# Side chains at a minibinder's interface with the ARF22 PB1 domain

The target was the PB1 domain of auxin response factor 22 from Arabidopsis thaliana.

Target sequence: RTCTKVQMQGVTIERAVDLSVLNGYDQLILELEELFDLKGQLQTRNQWEIAFTDSDDDKMLVGDDPWPEFCNMVKKILIFKR

Starting binder: MVQISQRKMETLFALKKRYRYLARKAGGSGAFAGEMASLEREIKPLWKERKAYKKSKYAYFLANQ

Modelled complex:
Amino acid sequence: RTCTKVQMQGVTIERAVDLSVLNGYDQLILELEELFDLKGQLQTRNQWEIAFTDSDDDKMLVGDDPWPEFCNMVKKILIFKR
Amino acid sequence: MVQISQRKMETLFALKKRYRYLARKAGGSGAFAGEMASLEREIKPLWKERKAYKKSKYAYFLANQ
């Protein structure tokens, strides 16, 4: 299973997350906070927003889809400042 | 901003769930090809409508930060 790339605004190095071991958006947010040392800042969405691209490179907000559908369509996750 | 009804979203995801189930059972064979083609015809317009909604929501969100 290929890991999903994660790009954060202002961070040059792309990270990766394995969605297959996660069971929902709550776990995804905790994993992303750990990857970028954000310590709860993504859960509030006050400073950061999370979007994704699909295979067509179209951008959409994370959280609007059932978890299995999101996992099937996501190509890259984007984290950017509000 | 583009809108999509909750009923249409529920229909779309039910159809996609059925499609994925049949694809797994077929295992790469031609089994269930007729039903899967019928599902694709129903899924395609709903998927397009929902994707337009999500894209417009993202654009609206960026414009109103």

All structures and outcomes here came from computer predictions, with no affinity measured.

## The acidic residues around the target's Asp65 and Glu69

Round 1 introduced K16R+R50K, and predicted affinity rose. On the binder's first helix, Arg16 kept the salt bridge that lysine had made with the target's Glu69. On the second, Lys50 still paired with the target's Asp65 but lacked arginine's hydrogen bond to the Asp64 backbone. Nearby, the binder's Lys54 gained contacts with the target's Phe52, Asp64 and Leu61 backbone. Neither mutation could be credited alone, and both were carried forward in the current lead.

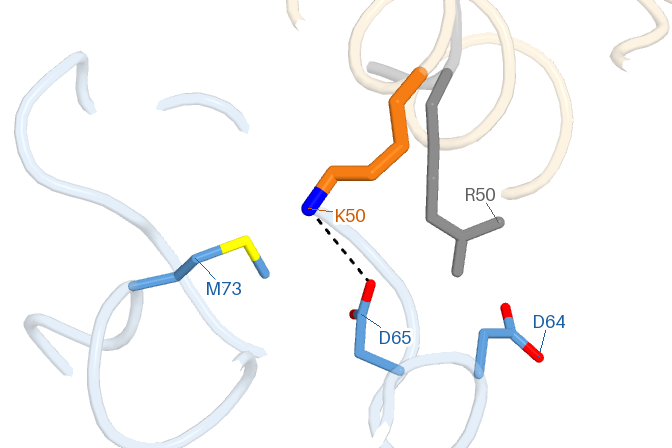
R50K is shown with the old side chain in gray, the new one in orange, and the target's Asp64, Asp65 and Met73 in blue. Only one of the repeated predictions is pictured each time, with dashes for its possible hydrogen bonds; some don't hold up in repeat predictions, and the text doesn't count them.

## The strand surface around the target's Met60

Round 2 tried Y58F, and computed binding stayed about level, so the lead was unchanged. Phenylalanine at this second-helix position lay against the same target residues as tyrosine: Ala51, Lys59, Met60, Leu61 and Phe80. The hydroxyl apparently added little on this largely nonpolar patch.

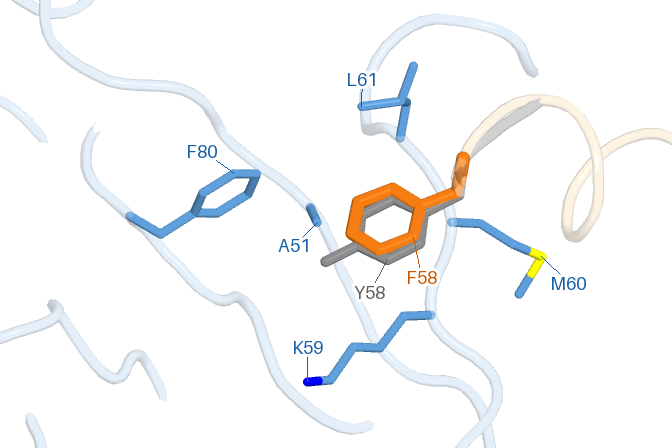
Y58F is shown beside the target's Ala51, Lys59, Met60, Leu61 and Phe80.

With R20W+Y58F in round 3, predicted affinity fell sharply. Phe58 again kept the ring's contacts, but Trp20 on the first helix lost arginine's salt bridge to the target's Glu69 and found no lasting partner. The binder's Lys54 also let go of the target's Phe52 and Leu61 backbone. Since Y58F alone had been neutral, R20W was the likely cause.

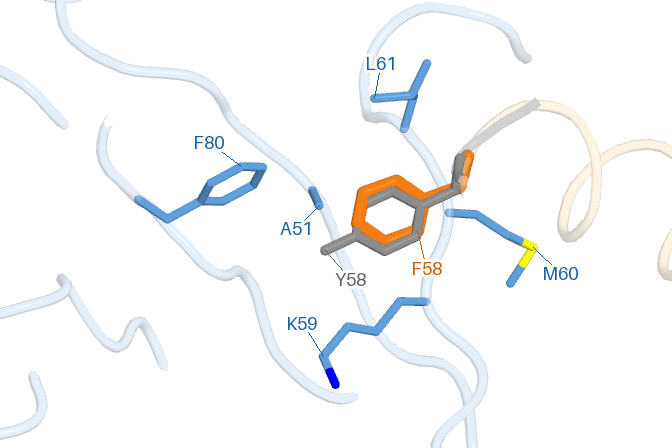
Y58F appears among the target's Ala51, Lys59, Met60, Leu61 and Phe80.

Round 4 combined K57T+Y58W, and the predicted effect was strongly negative. The binder's Lys57 had touched the target's Leu61 and formed a salt bridge with its Asp64. Threonine has no charge, and tryptophan may have been too bulky for the tyrosine site. The variant could not be placed reliably on the target, however, so neither explanation could be checked.

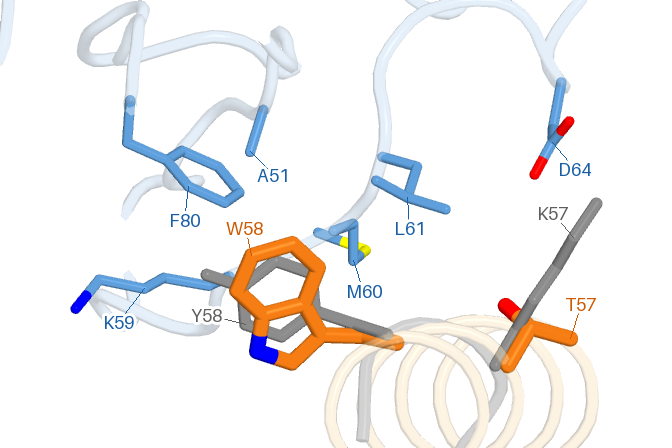
K57T+Y58W is shown with the target's Ala51, Lys59, Met60, Leu61, Asp64 and Phe80.

Y58G, in round 5, sent computed binding far down. Again no dependable bound arrangement emerged. Glycine removed the whole ring that had covered the target's strands, and its flexibility may also have destabilized the binder's helix.

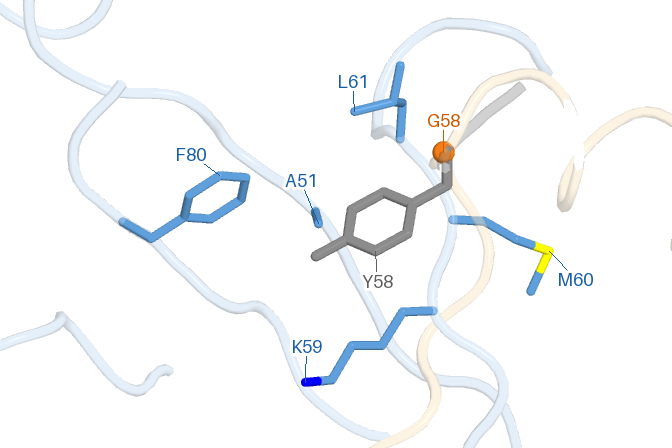
Y58G is laid onto the earlier design's pose, beside the target's Ala51, Lys59, Met60, Leu61 and Phe80.

## The first helix and the target's Glu69

Round 6 made the reversal R16K, and predicted affinity fell. Where arginine had formed a salt bridge with the target's Glu69, lysine only grazed it, and the binder's Phe13 and Lys54 lost contacts too. This isolated a benefit of Arg16, at least alongside Lys50, perhaps because its longer reach and broader charged group engage a carboxylate more easily.

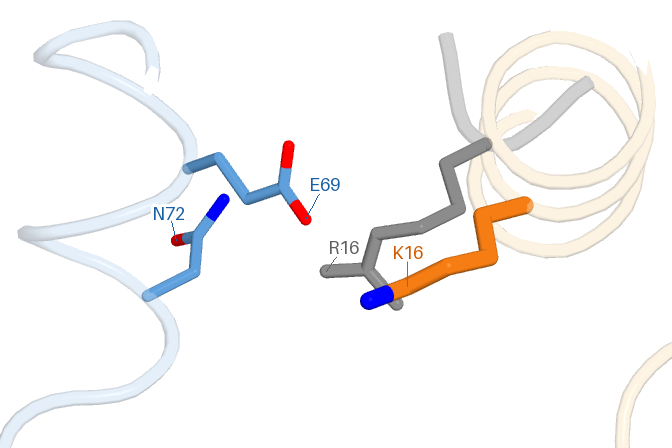
R16K is shown near the target's Glu69 and Asn72.

In round 7, R20V took computed binding down. Short, uncharged valine could not replace the salt bridge to the target's Glu69. The binder's Lys50 picked up that partner, but Phe13 came away from the target's Pro66 and Glu69, and Arg16 fitted less closely. Arg20 seemed to help hold the first helix against the target.

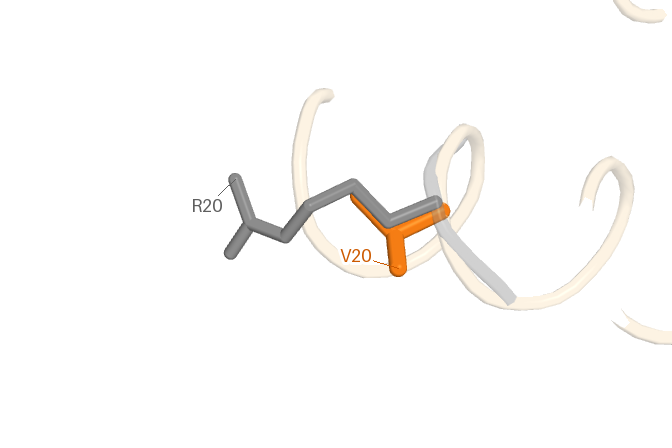
R20V is shown with the old binder laid onto the new pose and no target residue close enough to draw.

The mutation in round 8 was R16Y, and its predicted effect was negative. Tyrosine made no consistent contact in place of arginine's bridge to the target's Glu69, and the binder's Phe13 and Arg20 lost their holds as well. Its Lys50 again paired with Glu69, evidently without making up for the loosened first helix.

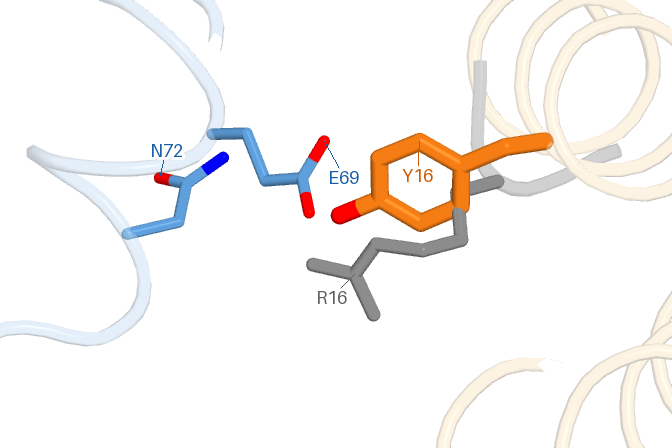
R16Y appears beside the target's Glu69 and Asn72.

Round 9 tested F13K+Q65D, and predicted affinity dropped steeply. Lys13 gave up the ring's contacts with the target's Pro66 and Glu69, while the binder's Arg20 lost its salt bridge. At the binder's tip, the new aspartate hardly reached the target's Arg82, which glutamine had rested against, despite the opposite charges. Either mutation could have contributed.

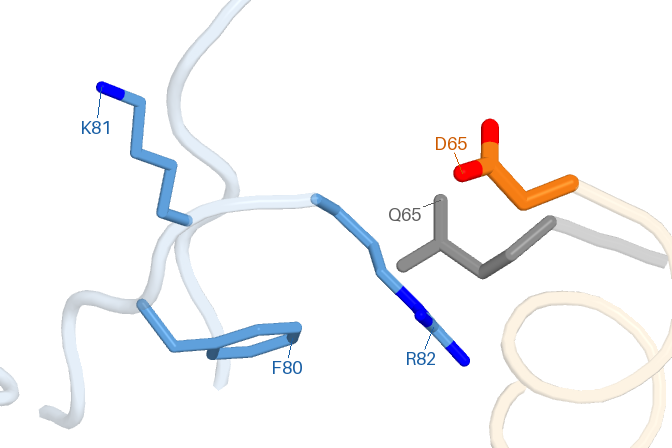
Q65D is shown with the target's Phe80, Lys81 and Arg82.

## The target's Asp65 loop and its flanks

Round 10 brought K50Y, and computed binding went up. A salt bridge to the target's Asp65 became a hydrogen bond, and the binder's Arg16 gained a hydrogen bond to the target's Asn72, although its Lys54 and Lys57 shed some contacts. Those exchanges did not clearly explain the gain, but a rigid ring may position a hydrogen-bond donor better than a flexible lysine does. This variant became the current lead.

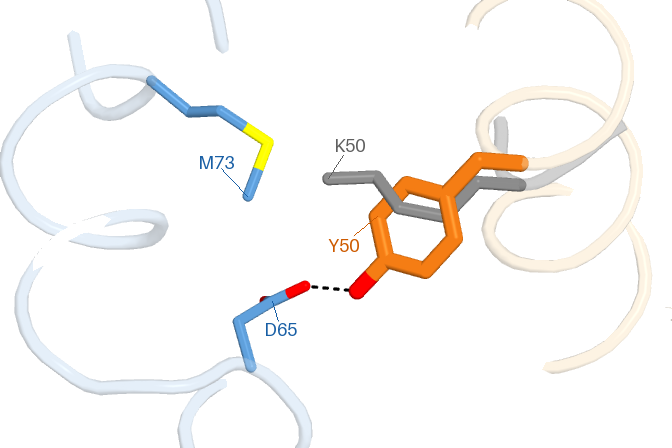
K50Y is shown beside the target's Asp65 and Met73.

F61S+Q65W followed in round 11, and predicted affinity fell. The binder's Phe61 had spanned the target's Glu49, Leu61 and Phe80, whereas serine reached only the leucine. Trp65 still met the target's Arg82 but lacked glutamine's hydrogen bond to the Lys81 backbone. Both losses were plausible costs, and the round did not separate them.

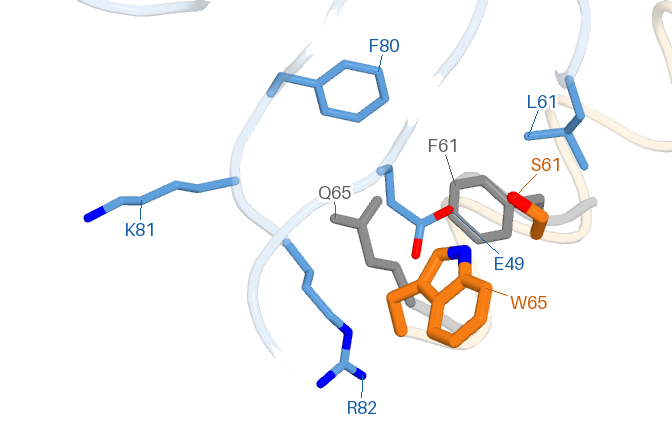
F61S+Q65W appears with the target's Glu49, Leu61, Phe80, Lys81 and Arg82.

For R16P in round 12, the predicted effect was severely negative. Proline lost both the salt bridge to the target's Glu69 and the hydrogen bond to its Asn72, and the binder's Phe13 slipped off Glu69. Lacking a backbone amide hydrogen, proline probably also distorted the first helix.

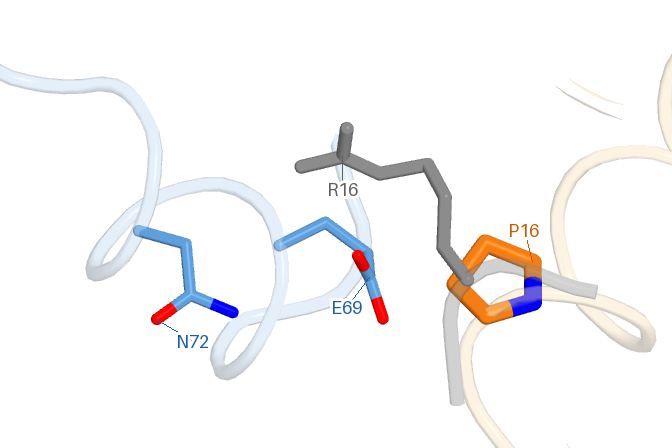
R16P is shown near the target's Glu69 and Asn72.

Round 13 paired K54R+F61V, and predicted affinity was essentially unchanged. Arg54 kept lysine's contacts with the target's Met60 and Asp65, adding a salt bridge to Asp64 and a hydrogen bond to the Leu61 backbone. The binder's smaller Val61 lost the target's Glu49 and Phe80. A gain may have cancelled a loss, and neither mutation was kept from this round.

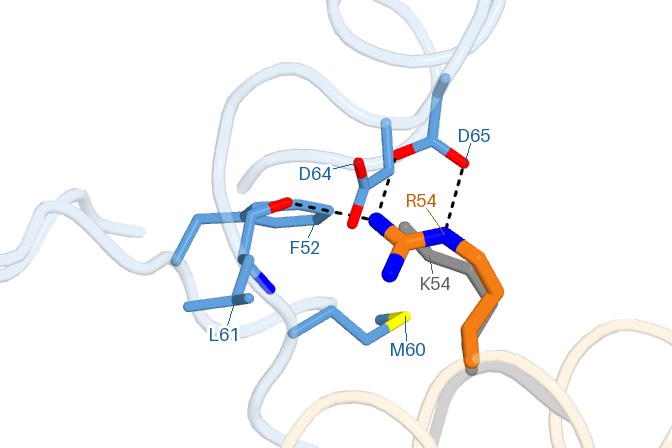
K54R is shown among the target's Phe52, Met60, Leu61, Asp64 and Asp65.

With F13E+Y50F in round 14, computed binding went down. Glu13 only brushed the target's Pro66 and put a negative charge where the ring had met Glu69. Phe50, lacking a hydroxyl, lost the hydrogen bond to the target's Asp65 and leaned on Asp64 instead. Poorer packing, charge repulsion or the missing bond could each have mattered.

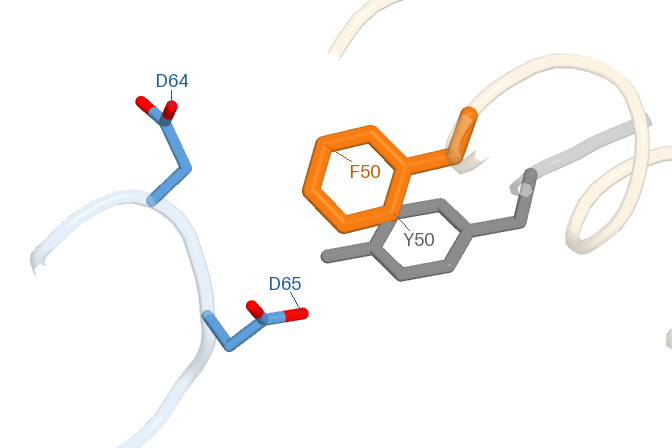
Y50F appears beside the target's Asp64 and Asp65.

Round 15 made R16A+R20V, and predicted affinity fell a long way. Neither small side chain engaged the target, so the arginines' salt bridges to its Glu69 disappeared, along with the hydrogen bond to Asn72. Contacts elsewhere held, suggesting that these polar links mattered in their own right.

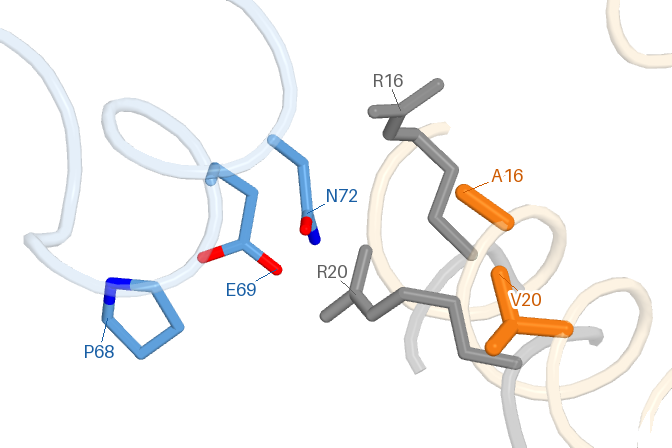
R16A+R20V is shown with the target's Pro68, Glu69 and Asn72.

## Along the binder's second helix

In round 16, W47F+K54R had a positive predicted effect. Phe47 preserved tryptophan's contact with the target's Met73 using a smaller ring. Arg54 again added the target's Asp64 and Leu61 backbone to lysine's partners, as suits a group that donates hydrogen bonds in several directions. The binder's Arg20 also settled against the target's Asn72. Although the contacts pointed toward Arg54, neither mutation was tested alone. Both entered the current lead.

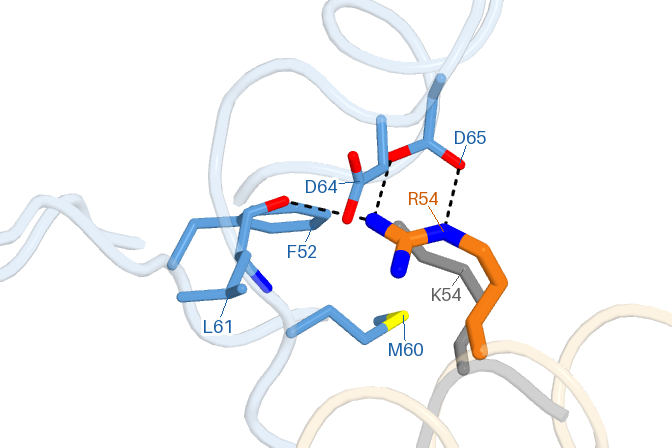
K54R appears with the target's Phe52, Met60, Leu61, Asp64 and Asp65.

Round 17 tried R54Q+F61V, and computed binding declined. Gln54 still touched the target's Met60 and hydrogen-bonded to Asp65, but lost the salt bridges and the backbone bond. The binder's Val61 fell short of the target's Phe80. The result fitted a preference for charge at one position and bulk at the other, without showing which weighed more.

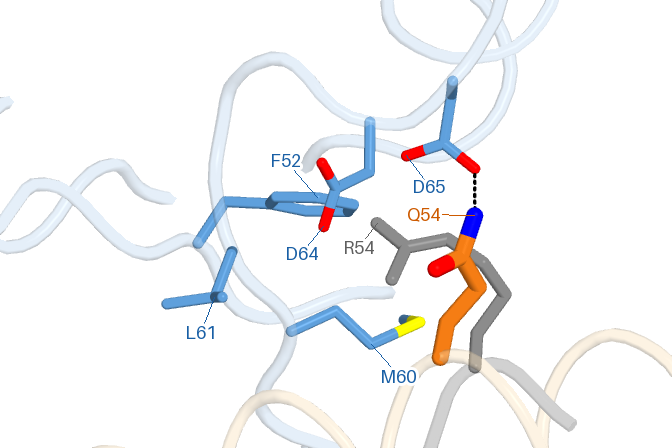
R54Q is shown among the target's Phe52, Met60, Leu61, Asp64 and Asp65.

F47S+Y50F, in round 18, lowered predicted affinity greatly. Ser47 left the target's Met73 without its aromatic partner, while Phe50 lost the hydrogen bond to the target's Asp65 and merely skimmed that loop. Both variants containing Y50F had now fared worse, but each carried another mutation, leaving the hydroxyl's own worth uncertain.

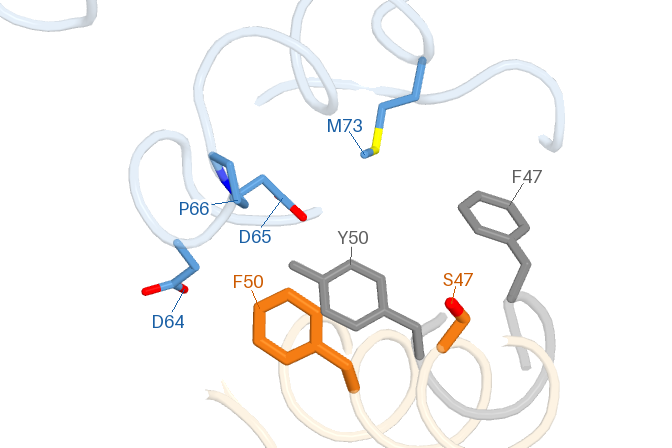
F47S+Y50F is shown beside the target's Asp64, Asp65, Pro66 and Met73.

Round 19 tested Y58Q, and computed binding went down sharply. Glutamine formed hydrogen bonds to the backbone of the target's Lys59 and Leu61, but no longer covered Ala51 or lay against Lys59. The binder's Lys57 also lost its bridge to the target's Asp64. New hydrogen bonds apparently could not replace a broad aromatic face.

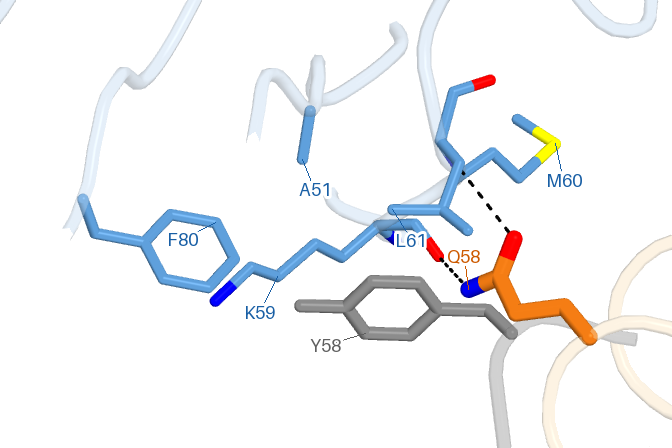
Y58Q appears with the target's Ala51, Lys59, Met60, Leu61 and Phe80.

## The whole interface

The best design overall was the lead from round 16. It carried K16R+W47F+R50Y+K54R relative to the start, and its predicted affinity was far higher.

Final binder: MVQISQRKMETLFALRKRYRYLARKAGGSGAFAGEMASLEREIKPLFKEYKAYRKSKYAYFLANQ

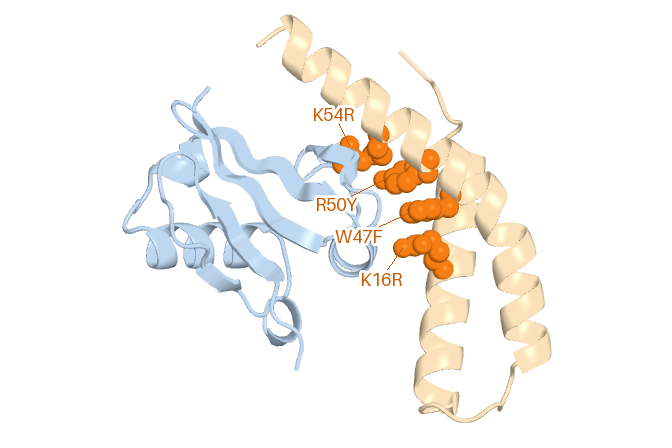
The final complex shows the target in pale blue and the binder in pale orange, with side chains that differ from the start as orange spheres.

Against this target, the predictions favored aromatic rings on the nonpolar patches and positive charges facing the acidic ones. The clearest anchor was binder position 58, where tyrosine or phenylalanine suited the strands around the target's Met60. Arginines at binder positions 16 and 20 were favored opposite the target's Glu69. Charge was not always preferred, though: at position 50, tyrosine outperformed lysine beside the target's Asp65.

Paired mutations gave more tentative support to arginine at binder position 54, reaching the target's Asp64 and Asp65, and to phenylalanines at 13, 47 and 61, against its Pro66, Met73 and Phe80 respectively. The binder's Lys51, Lys55 and Lys57 supplied further modelled salt bridges to target aspartates, though none was varied alone.

The predictions argued against glycine or glutamine at binder position 58, against removing the charge at 16 or 20, especially with proline at 16, and, less directly, against trading the other interface rings for small or charged side chains.